The target was a type II toxin-antitoxin system RelE/ParE family toxin from Ligilactobacillus agilis.

Target sequence: MKITAQADKDIRNIYEYIAYDLQSPKNASNQLERIEKCIMSLDHLPKRYRFYDREPWKTRGLRIVPIDNYCVFYFVDDDNLTVSIIRVMYSGRDIIAQLSQQNSSLR

Starting nanobody, numbered sequentially rather than by an antibody scheme: QVQLVESGGGLVQAGGSLRLSCAASGITFSGNILAWYRQDPGKQRALVARIYSLLYKDYDDSVKGRFTISRDNAKNTVHLQMNSLKPEDTAVYYCNAEDLDTGEDYWGQGTQVTVSS

In silico complex, binder last:
């Protein structure tokens, strides 16, 4: 299992938004726990979820798994038997814009 | 009634490793923020590592790549794996827990880590 720098930033931003902007730190902790359980479950049968249906990501093999109001985006590397988590986003976001911006969470 | 108890400190040669542990009673670590701090004589406690969740952790720059914070929710413990120890890592190390329901911070009594050259 590999977590990209962008996916790490996404996870941090989700926590900080719920905990601080919404003033709900316990809810932030609970939401992260569910997202992280979903992510860790991808070590088992990682191809059970569909491809993301937009190009160029579909042809590149990007997969999507929904969890609550969030989506986890990941690749399966068959050669190394590993999963790479690329992004974790609120499902109401402009996903195309976010996937096209490699460094958007660094700001 | 909350009690945090550190263990695993001691004397080690430079380049060696130690594993600090903190066990809690009166507070559940799951769903709360846990941290390790250090204190040098005459200085304020300084953050070494903090864990928010399984994948969300922060480290002081001086320990990145050498120290790893982790927790075991089943045992209600938090750990600090300290690798590639240096003499400047010598300090008293404190376990900290922030209760997200009450906003209260809890502290252990500290454990001495001494790294000899």
């Amino acid at each position: 299992m590999k977590i990209t720098a962008q996916a790490d930033k996404d996870i941090r931003n989700i926590y900080e938004y719920i905990a601080y902007d919404l003033q709900s730190p316990k809810n932030a902790s609970n939401q992260l726990e569910r997202i992280e359980k979903c992510i860790m479950s991808l070590d088992h049968l990682p191809k059970r979820y569909r491809f993301y249906d937009r190009e160029p990501w579909k042809t590149r093999g990007l997969r999507i798994v929904p969890i609550d109001n969030y989506c986890v985006f990941y690749f399966v590397d068959d050669d190394n038997l590993t999963v790479s988590i690329i992004r974790v986003m609120y499902s109401g976001r402009d996903i195309i814009a976010q996937l096209s911006q490699q460094n958007s969470s660094l700001r | 009634q909350v009690q945090l108890v550190e263990s695993g400190g001691g004397l080690v040669q430079a380049g060696g490793s130690l594993r600090l542990s903190c066990a809690a009673s009166g507070i559940t670590f799951s769903g709360n923020i846990l941290a390790w701090y250090r204190q040098d004589p005459g200085k304020q406690r300084a953050l070494v590592a903090r864990i928010y969740s399984l994948l969300y952790k922060d480290y002081d720059d001086s320990v990145k790549g050498r120290f790893t914070i982790s927790r075991d929710n089943a045992k209600n413990t938090v750990h600090l794996q300290m690798n590639s120890l240096k003499p400047e890592d010598t300090a008293v190390y404190y376990c900290n827990a922030e209760d997200l329901d009450t906003g209260e911070d809890y502290w252990g009594q500290g454990t001495q880590v001494t790294v000899s050259s």

All structures and binding effects described here were predicted by computation, not measured in experiments.

Trial 1 changed the binder's glycine 31 to histidine, isoleucine 33 to methionine, tyrosine 52 to arginine and leucine 100 to glutamate. The set was predicted to be beneficial and became the reference, the best design so far on which further trials were built. In CDR3, Leu100 had only rested against target Pro25, whereas Glu100 also hydrogen-bonded to target Tyr15 and Tyr20. Arg52 in CDR2 preserved the packing on target Tyr15 and added a hydrogen bond to Tyr20, while binder Asp101 gained contact with target Pro25. In CDR1, His31 lay against target Lys26 in place of glycine's backbone bonds to Lys26 and Ser29, and Met33 lost isoleucine's faint contact with target Tyr15. Polar partners for the target's tyrosines may explain the gain, though no replacement was isolated.

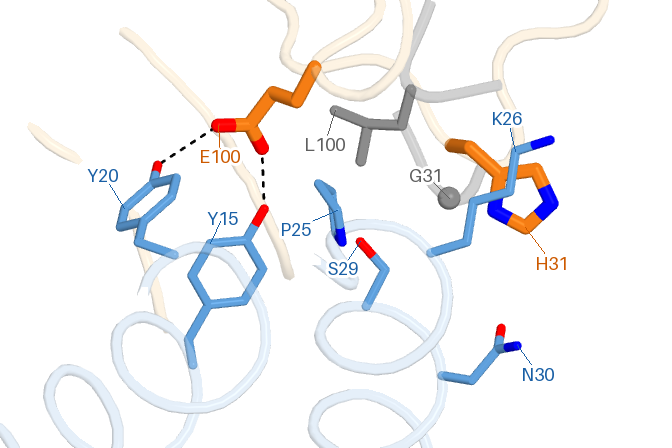
Leucine 100 to glutamate and glycine 31 to histidine, with old side chains gray, new ones orange and target residues, including Tyr15, Tyr20, Pro25 and Lys26, blue. Only one of the repeated predictions is pictured each time, with dashes for its possible hydrogen bonds; the text goes by what most predictions agree on, which may be fewer bonds.

Trial 2 combined histidine 31 to phenylalanine, serine 53 to glycine, leucine 54 to phenylalanine and glutamate 100 to serine, and was predicted to be strongly deleterious. The variant could not be placed reliably on the target. In the reference, binder Ser53 had hydrogen-bonded to target Glu36, and binder Glu100 to the target's tyrosines. Glycine lacks the hydroxyl and serine lacks glutamate's reach, so lost polar contacts were a plausible cause.

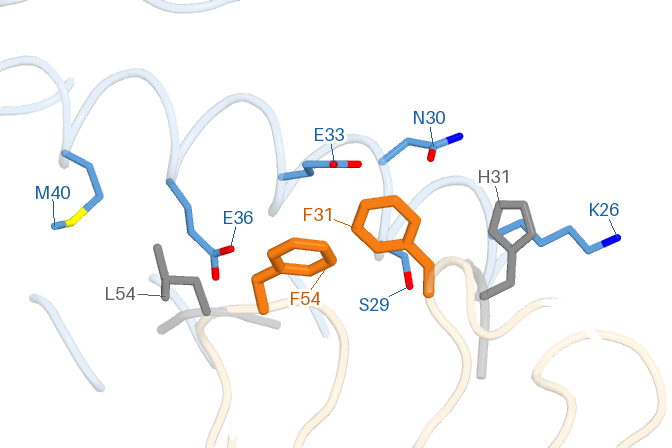
Histidine 31 to phenylalanine and leucine 54 to phenylalanine, overlaid on the reference pose near target Lys26, Glu36 and Met40.

In trial 3, glutamate 98 to leucine and aspartate 105 to asparagine were together predicted to be beneficial, and both entered the reference. Neither CDR3 position touched the target consistently before or after. The pair removed negative charge from the loop, but the contacts did not explain the improvement.

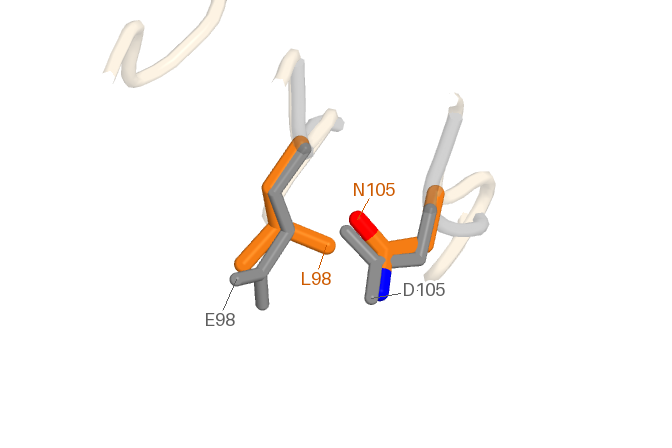
Glutamate 98 to leucine and aspartate 105 to asparagine, with no target residue near enough to show.

Trial 4 changed serine 30 to glycine, arginine 52 to tyrosine, serine 53 to proline and tyrosine 56 to lysine. The predicted effect was strongly deleterious, and no dependable binding mode emerged. Binder Ser30 had only grazed target Ser29, but binder Arg52, Ser53 and Tyr56 had hydrogen-bonded to target Tyr20, Glu36 and Glu16, respectively. Disturbing these bonds while constraining the backbone with proline may have unsettled CDR2.

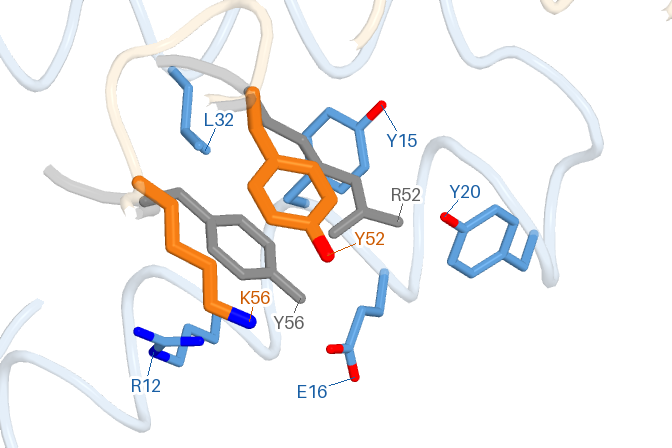
Tyrosine 56 to lysine and arginine 52 to tyrosine, overlaid on the reference pose near target Arg12, Tyr15, Glu16 and Tyr20.

Tyrosine 56 to arginine and aspartate 101 to phenylalanine, paired in trial 5, were predicted to be highly deleterious. The new contacts were uncertain. In this reference, binder Asp101 had merely brushed target Pro25, while binder Tyr56 had lain against target Arg12, Tyr15 and Leu32. An arginine there could have been repelled by Arg12, although this trial did not separate the replacements.

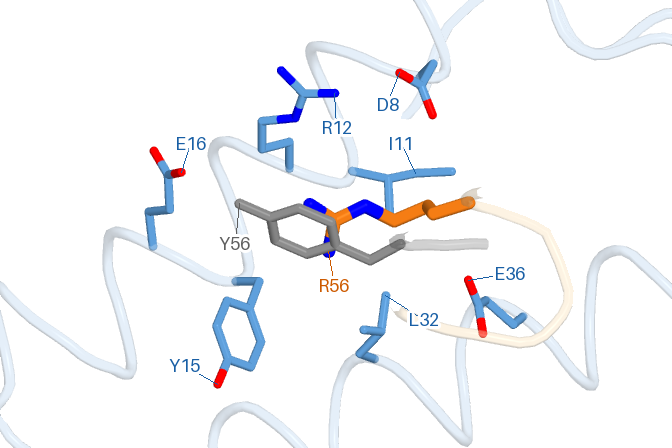
Tyrosine 56 to arginine among target residues including Arg12, Tyr15, Glu16 and Leu32.

Trial 6 introduced histidine 31 to glycine, methionine 33 to valine, arginine 52 to tyrosine and aspartate 58 to glutamate. This combination was predicted to be strongly deleterious and left the binder's placement unresolved. It removed the histidine that met target Lys26 and the arginine that bonded to target Tyr20. Binder Asp58 had formed a salt bridge with target Arg12, which the longer glutamate might have strained despite its identical charge.

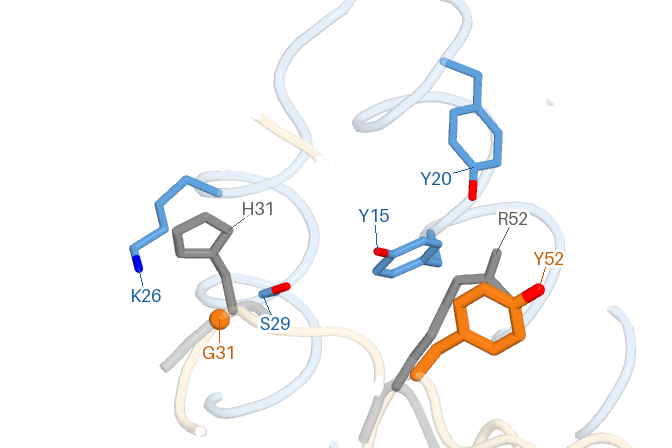
Arginine 52 to tyrosine and histidine 31 to glycine beside target Tyr15, Tyr20, Lys26 and Ser29.

Trial 7 tested methionine 33 to valine alone. It was predicted to be beneficial and was carried into the reference. Met33 had made no persistent contact, whereas Val33 lightly touched target Tyr15, and binder Asp101 gained packing against target Lys26. The compact side chain may have helped the neighboring loops settle. The same replacement had been part of trial 6, showing how a group's outcome can conceal a useful member.

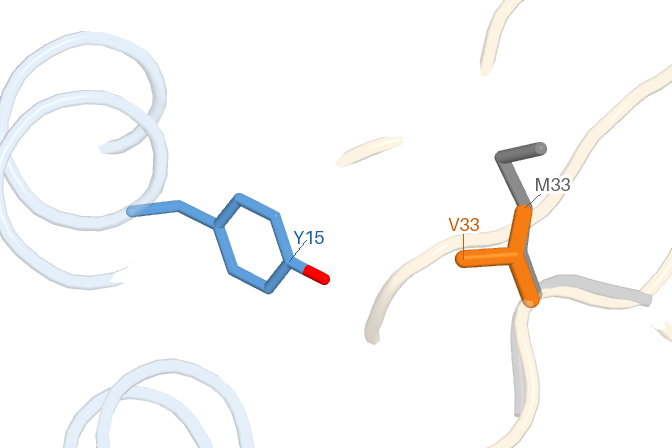
Methionine 33 to valine beside target Tyr15.

In trial 8, tyrosine 56 to methionine was predicted to be deleterious. Met56 still packed against target Arg12 and Tyr15 and also reached Leu32, but it lost the packing and hydrogen bond with target Glu16. Binder Leu54, Leu55 and Asp101 also lost packing on target Glu36, Ile11 and Lys26, respectively. Hydrophobic bulk alone apparently could not substitute for a rigid ring bearing a hydroxyl.

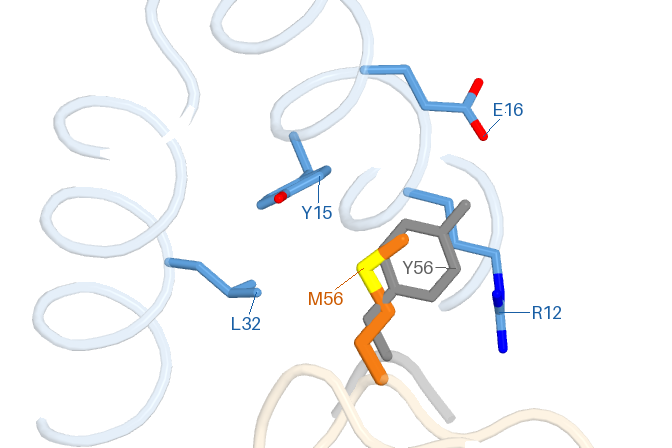
Tyrosine 56 to methionine beside target Arg12, Tyr15, Glu16 and Leu32.

Trial 9 paired leucine 54 to phenylalanine with glutamate 100 to leucine, and the prediction was strongly deleterious. Phe54 retained the backbone bond to target Glu36 and the contact with Met40, but no longer packed on Glu36. Leu100 stayed against target Pro25 while losing the Tyr15 hydrogen bond and all contact with Tyr20. Binder Asp101 traded packing on target Pro25 for a salt bridge to Lys26. Leaving the tyrosine hydroxyls without their carboxylate partner probably mattered, though Phe54 may have contributed.

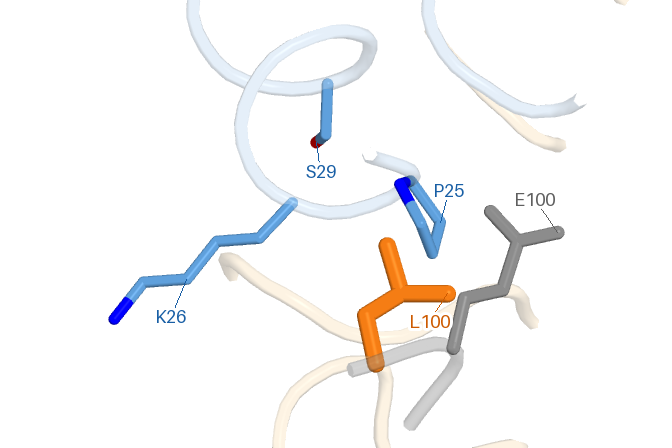
Glutamate 100 to leucine near target Pro25, Lys26 and Ser29, with the reference binder overlaid on the new pose.

For trial 10, leucine 54 to glutamine and tyrosine 56 to histidine were predicted to be highly deleterious. Gln54 kept the backbone bond to target Glu36 and the contact with Met40, but lost packing on Glu36. His56 met target Arg12, Tyr15 and Leu32 without engaging Glu16, and binder Leu55 lost contact with target Ile11. Histidine's ring may have been too short to reach the partner of tyrosine's hydroxyl.

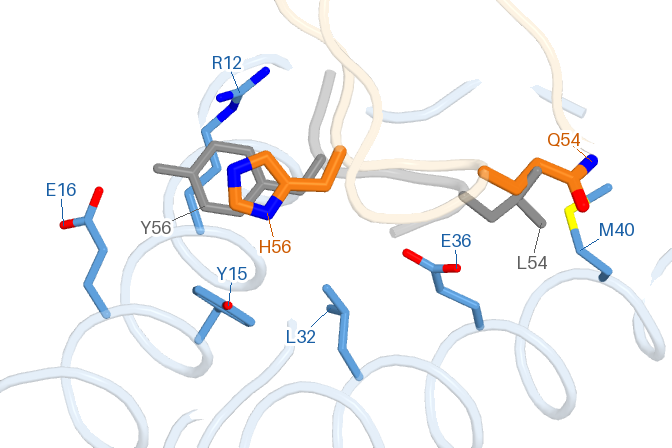
Tyrosine 56 to histidine and leucine 54 to glutamine near target Arg12, Tyr15, Glu16, Glu36 and Met40.

Trial 11 changed leucine 55 to phenylalanine and tyrosine 56 to arginine. The pair was predicted to be strongly deleterious and yielded no trustworthy arrangement of the complex. Binder Leu55 had nestled against target Ile11, Glu36 and Ile39. Enlarging it while exchanging the adjacent ring for a charged chain may have spoiled the fit of CDR2 against the target's helices.

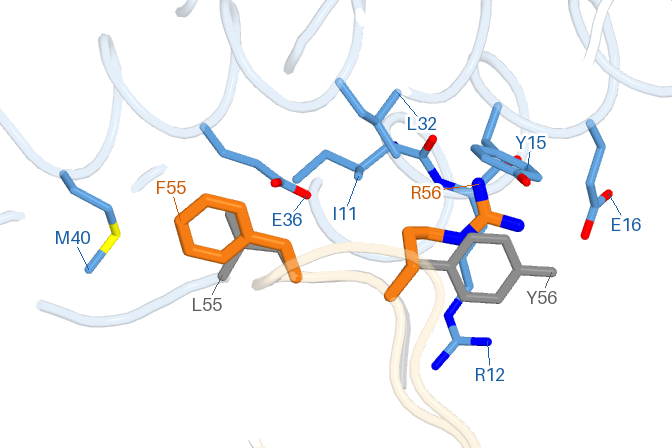
Leucine 55 to phenylalanine and tyrosine 56 to arginine, overlaid on the reference pose near target Ile11, Arg12, Tyr15 and Glu36.

Trial 12 combined serine 53 to threonine, leucine 55 to phenylalanine, glutamate 100 to phenylalanine and aspartate 101 to histidine, with a strongly deleterious predicted effect. The binder shifted on the target. Thr53 kept serine's contacts and added target Tyr15, while Phe55 left target Ile11 and reached Ile3 and Met40, the latter no longer touched by binder Leu54. Phe100 lay against target Tyr20 and Pro25 without glutamate's hydrogen bonds, and His101 only skimmed Pro25. The new nonpolar contacts apparently did not repay these losses.

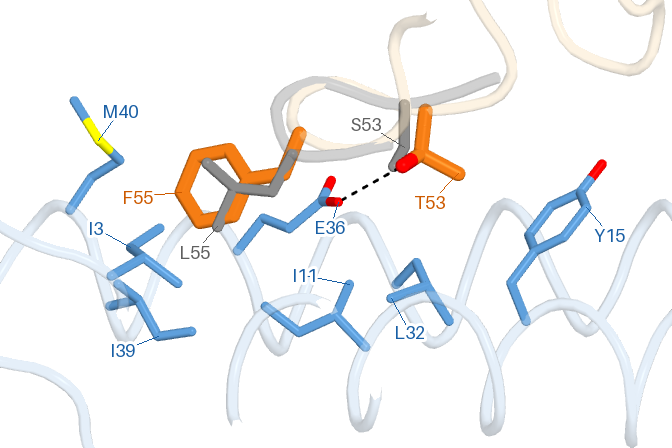
Leucine 55 to phenylalanine and serine 53 to threonine near target Ile3, Ile11, Tyr15, Glu36 and Met40.

Lysine 57 to tryptophan, the sole replacement in trial 13, was predicted to be severely deleterious. No reliable placement was found. Binder Lys57 had bonded to target Arg12 through its backbone, which tryptophan could in principle also do, so the contacts offered no direct explanation. The bulky ring or the lost charge may have altered the shape of CDR2.

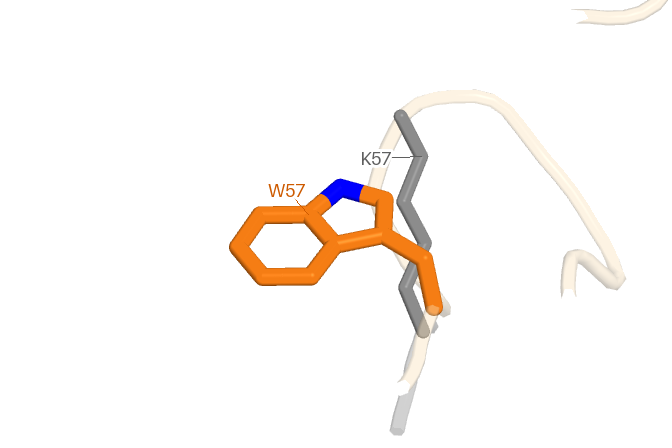
Lysine 57 to tryptophan, with no target residue near enough to show.

Trial 14 changed arginine 52 to methionine and leucine 54 to glycine. Together they were predicted to be strongly deleterious, and the binding geometry was uncertain. Methionine could not donate arginine's hydrogen bond to target Tyr20, and glycine had no side chain to cover target Met40. Either loss, or a more flexible loop, could have been responsible.

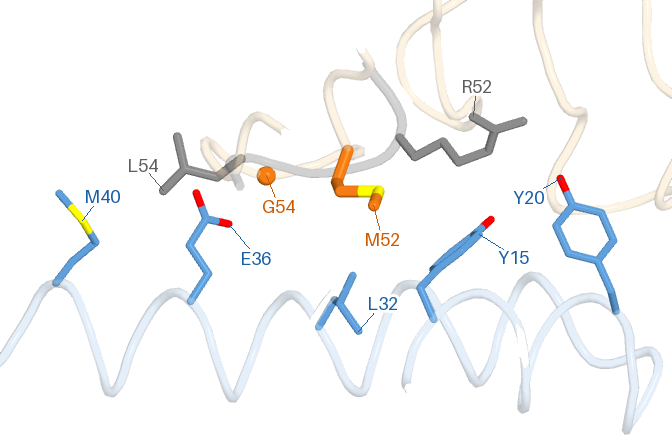
Arginine 52 to methionine and leucine 54 to glycine near target Tyr15, Tyr20, Glu36 and Met40.

In trial 15, histidine 31 to glycine, serine 53 to arginine, leucine 55 to phenylalanine and aspartate 101 to serine were predicted to be highly deleterious. No well-defined complex resulted. In the reference, binder His31 had touched target Lys26 and Ser29 and hydrogen-bonded to Asn30, while binder Asp101 had met target Pro25 and Lys26. The set may have stripped this patch while crowding the space that binder Ser53 had occupied beside target Leu32.

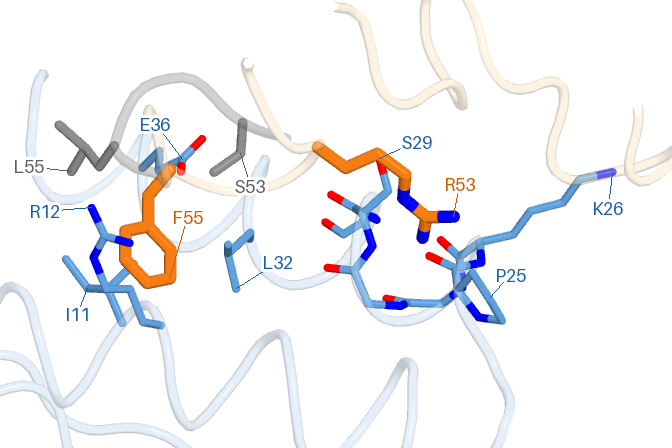
Leucine 55 to phenylalanine and serine 53 to arginine, overlaid on the reference pose near target Ile11, Ser29, Leu32 and Glu36.

Trial 16, valine 33 to isoleucine, was predicted to be deleterious. Restoring the starting residue removed the light touch on target Tyr15, and binder Asp101 lost its packing on target Lys26. This mirrored trial 7 and suggested that the position suited a side chain smaller than either isoleucine or methionine.

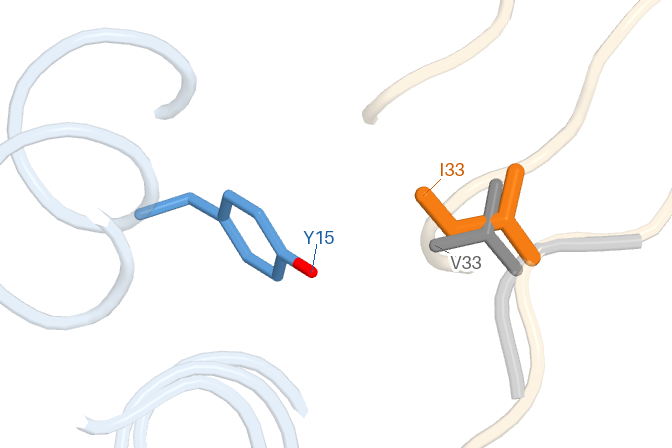
Valine 33 to isoleucine beside target Tyr15.

Trial 17 brought together arginine 52 to serine, tyrosine 56 to arginine, aspartate 58 to phenylalanine and aspartate 101 to glutamine. The predicted outcome was strongly deleterious, with no dependable placement. Target Arg12 stood to lose its salt-bridge partner and gain a positive neighbor, while binder Ser52 was probably too short to reach target Tyr20.

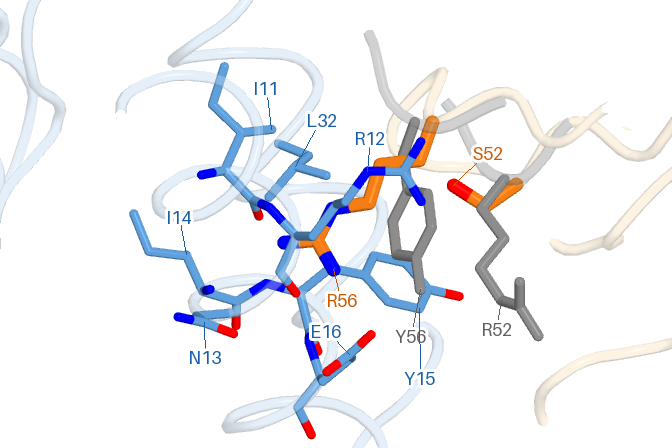
Tyrosine 56 to arginine and arginine 52 to serine, overlaid on the reference pose near target Arg12, Tyr15 and Glu16.

Trial 18 tested tyrosine 56 to arginine alone, and it was predicted to be strongly deleterious. Binder Tyr56 had packed against target Arg12, Tyr15 and Glu16 and hydrogen-bonded to Glu16, whereas the variant could not be positioned with confidence. Any attraction to Glu16 was presumably outweighed by losing the ring or by repulsion from Arg12. This replacement could therefore have sufficed to account for trials 5, 11 and 17, leaving its companions there unjudged.

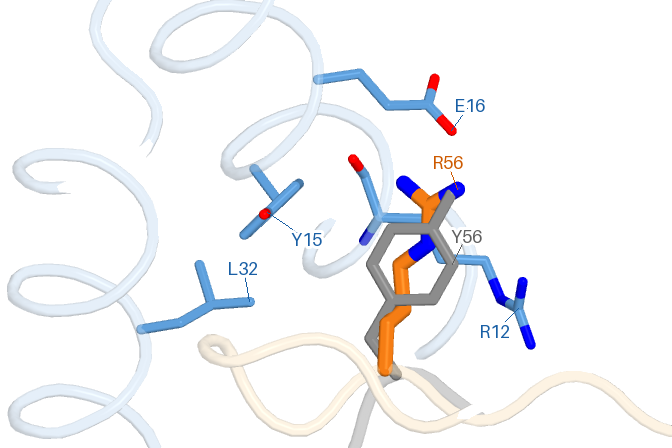
Tyrosine 56 to arginine, overlaid on the reference pose near target Arg12, Tyr15, Glu16 and Leu32.

The best design overall was the reference established in trial 7, which differed from the start by His31, Val33, Arg52, Leu98, Glu100 and Asn105. Together these replacements were predicted to be strongly beneficial, although confidence in the modelled interface was moderate.

Final sequence: QVQLVESGGGLVQAGGSLRLSCAASGITFSHNVLAWYRQDPGKQRALVARIRSLLYKDYDDSVKGRFTISRDNAKNTVHLQMNSLKPEDTAVYYCNALDEDTGENYWGQGTQVTVSS

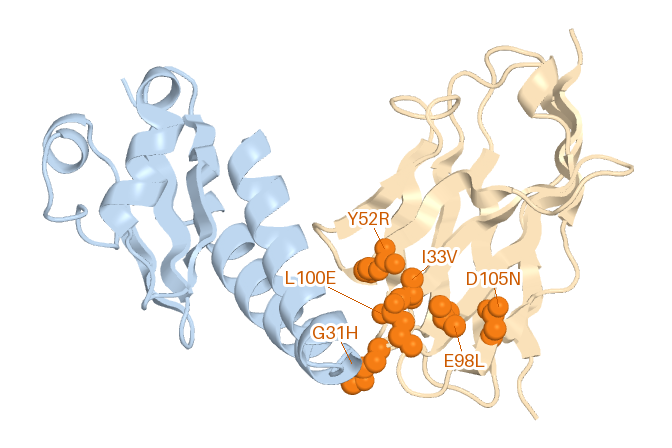
The whole final complex, with the target pale blue, the binder pale orange and the side chains that differ from the start as orange spheres.

For this target, the predictions favored a binder anchored by CDR2. The clearest preference was for Tyr56, with its ring against target Arg12 and Tyr15 and a hydrogen bond to Glu16. Around it, the favored binder had a small hydroxyl side chain at 53 for target Glu36, leucines at 54 and 55 for target Met40, Ile11 and Ile39, lysine at 57, and an acid at 58 for target Arg12. Long polar side chains, Arg52 and Glu100, served target Tyr15 and Tyr20, while binder His31 and Asp101 covered the patch around target Lys26. At or beyond the interface's edge, the predictions favored compact Val33 and the uncharged pair Leu98 and Asn105.

They disfavored methionine or arginine at 56, tryptophan at 57, and isoleucine or methionine at 33, each compared singly. With less certainty about individual causes, they also disfavored combinations that removed the carboxylate at 100, replaced Arg52 or Ser53, or put phenylalanine at 54 or 55.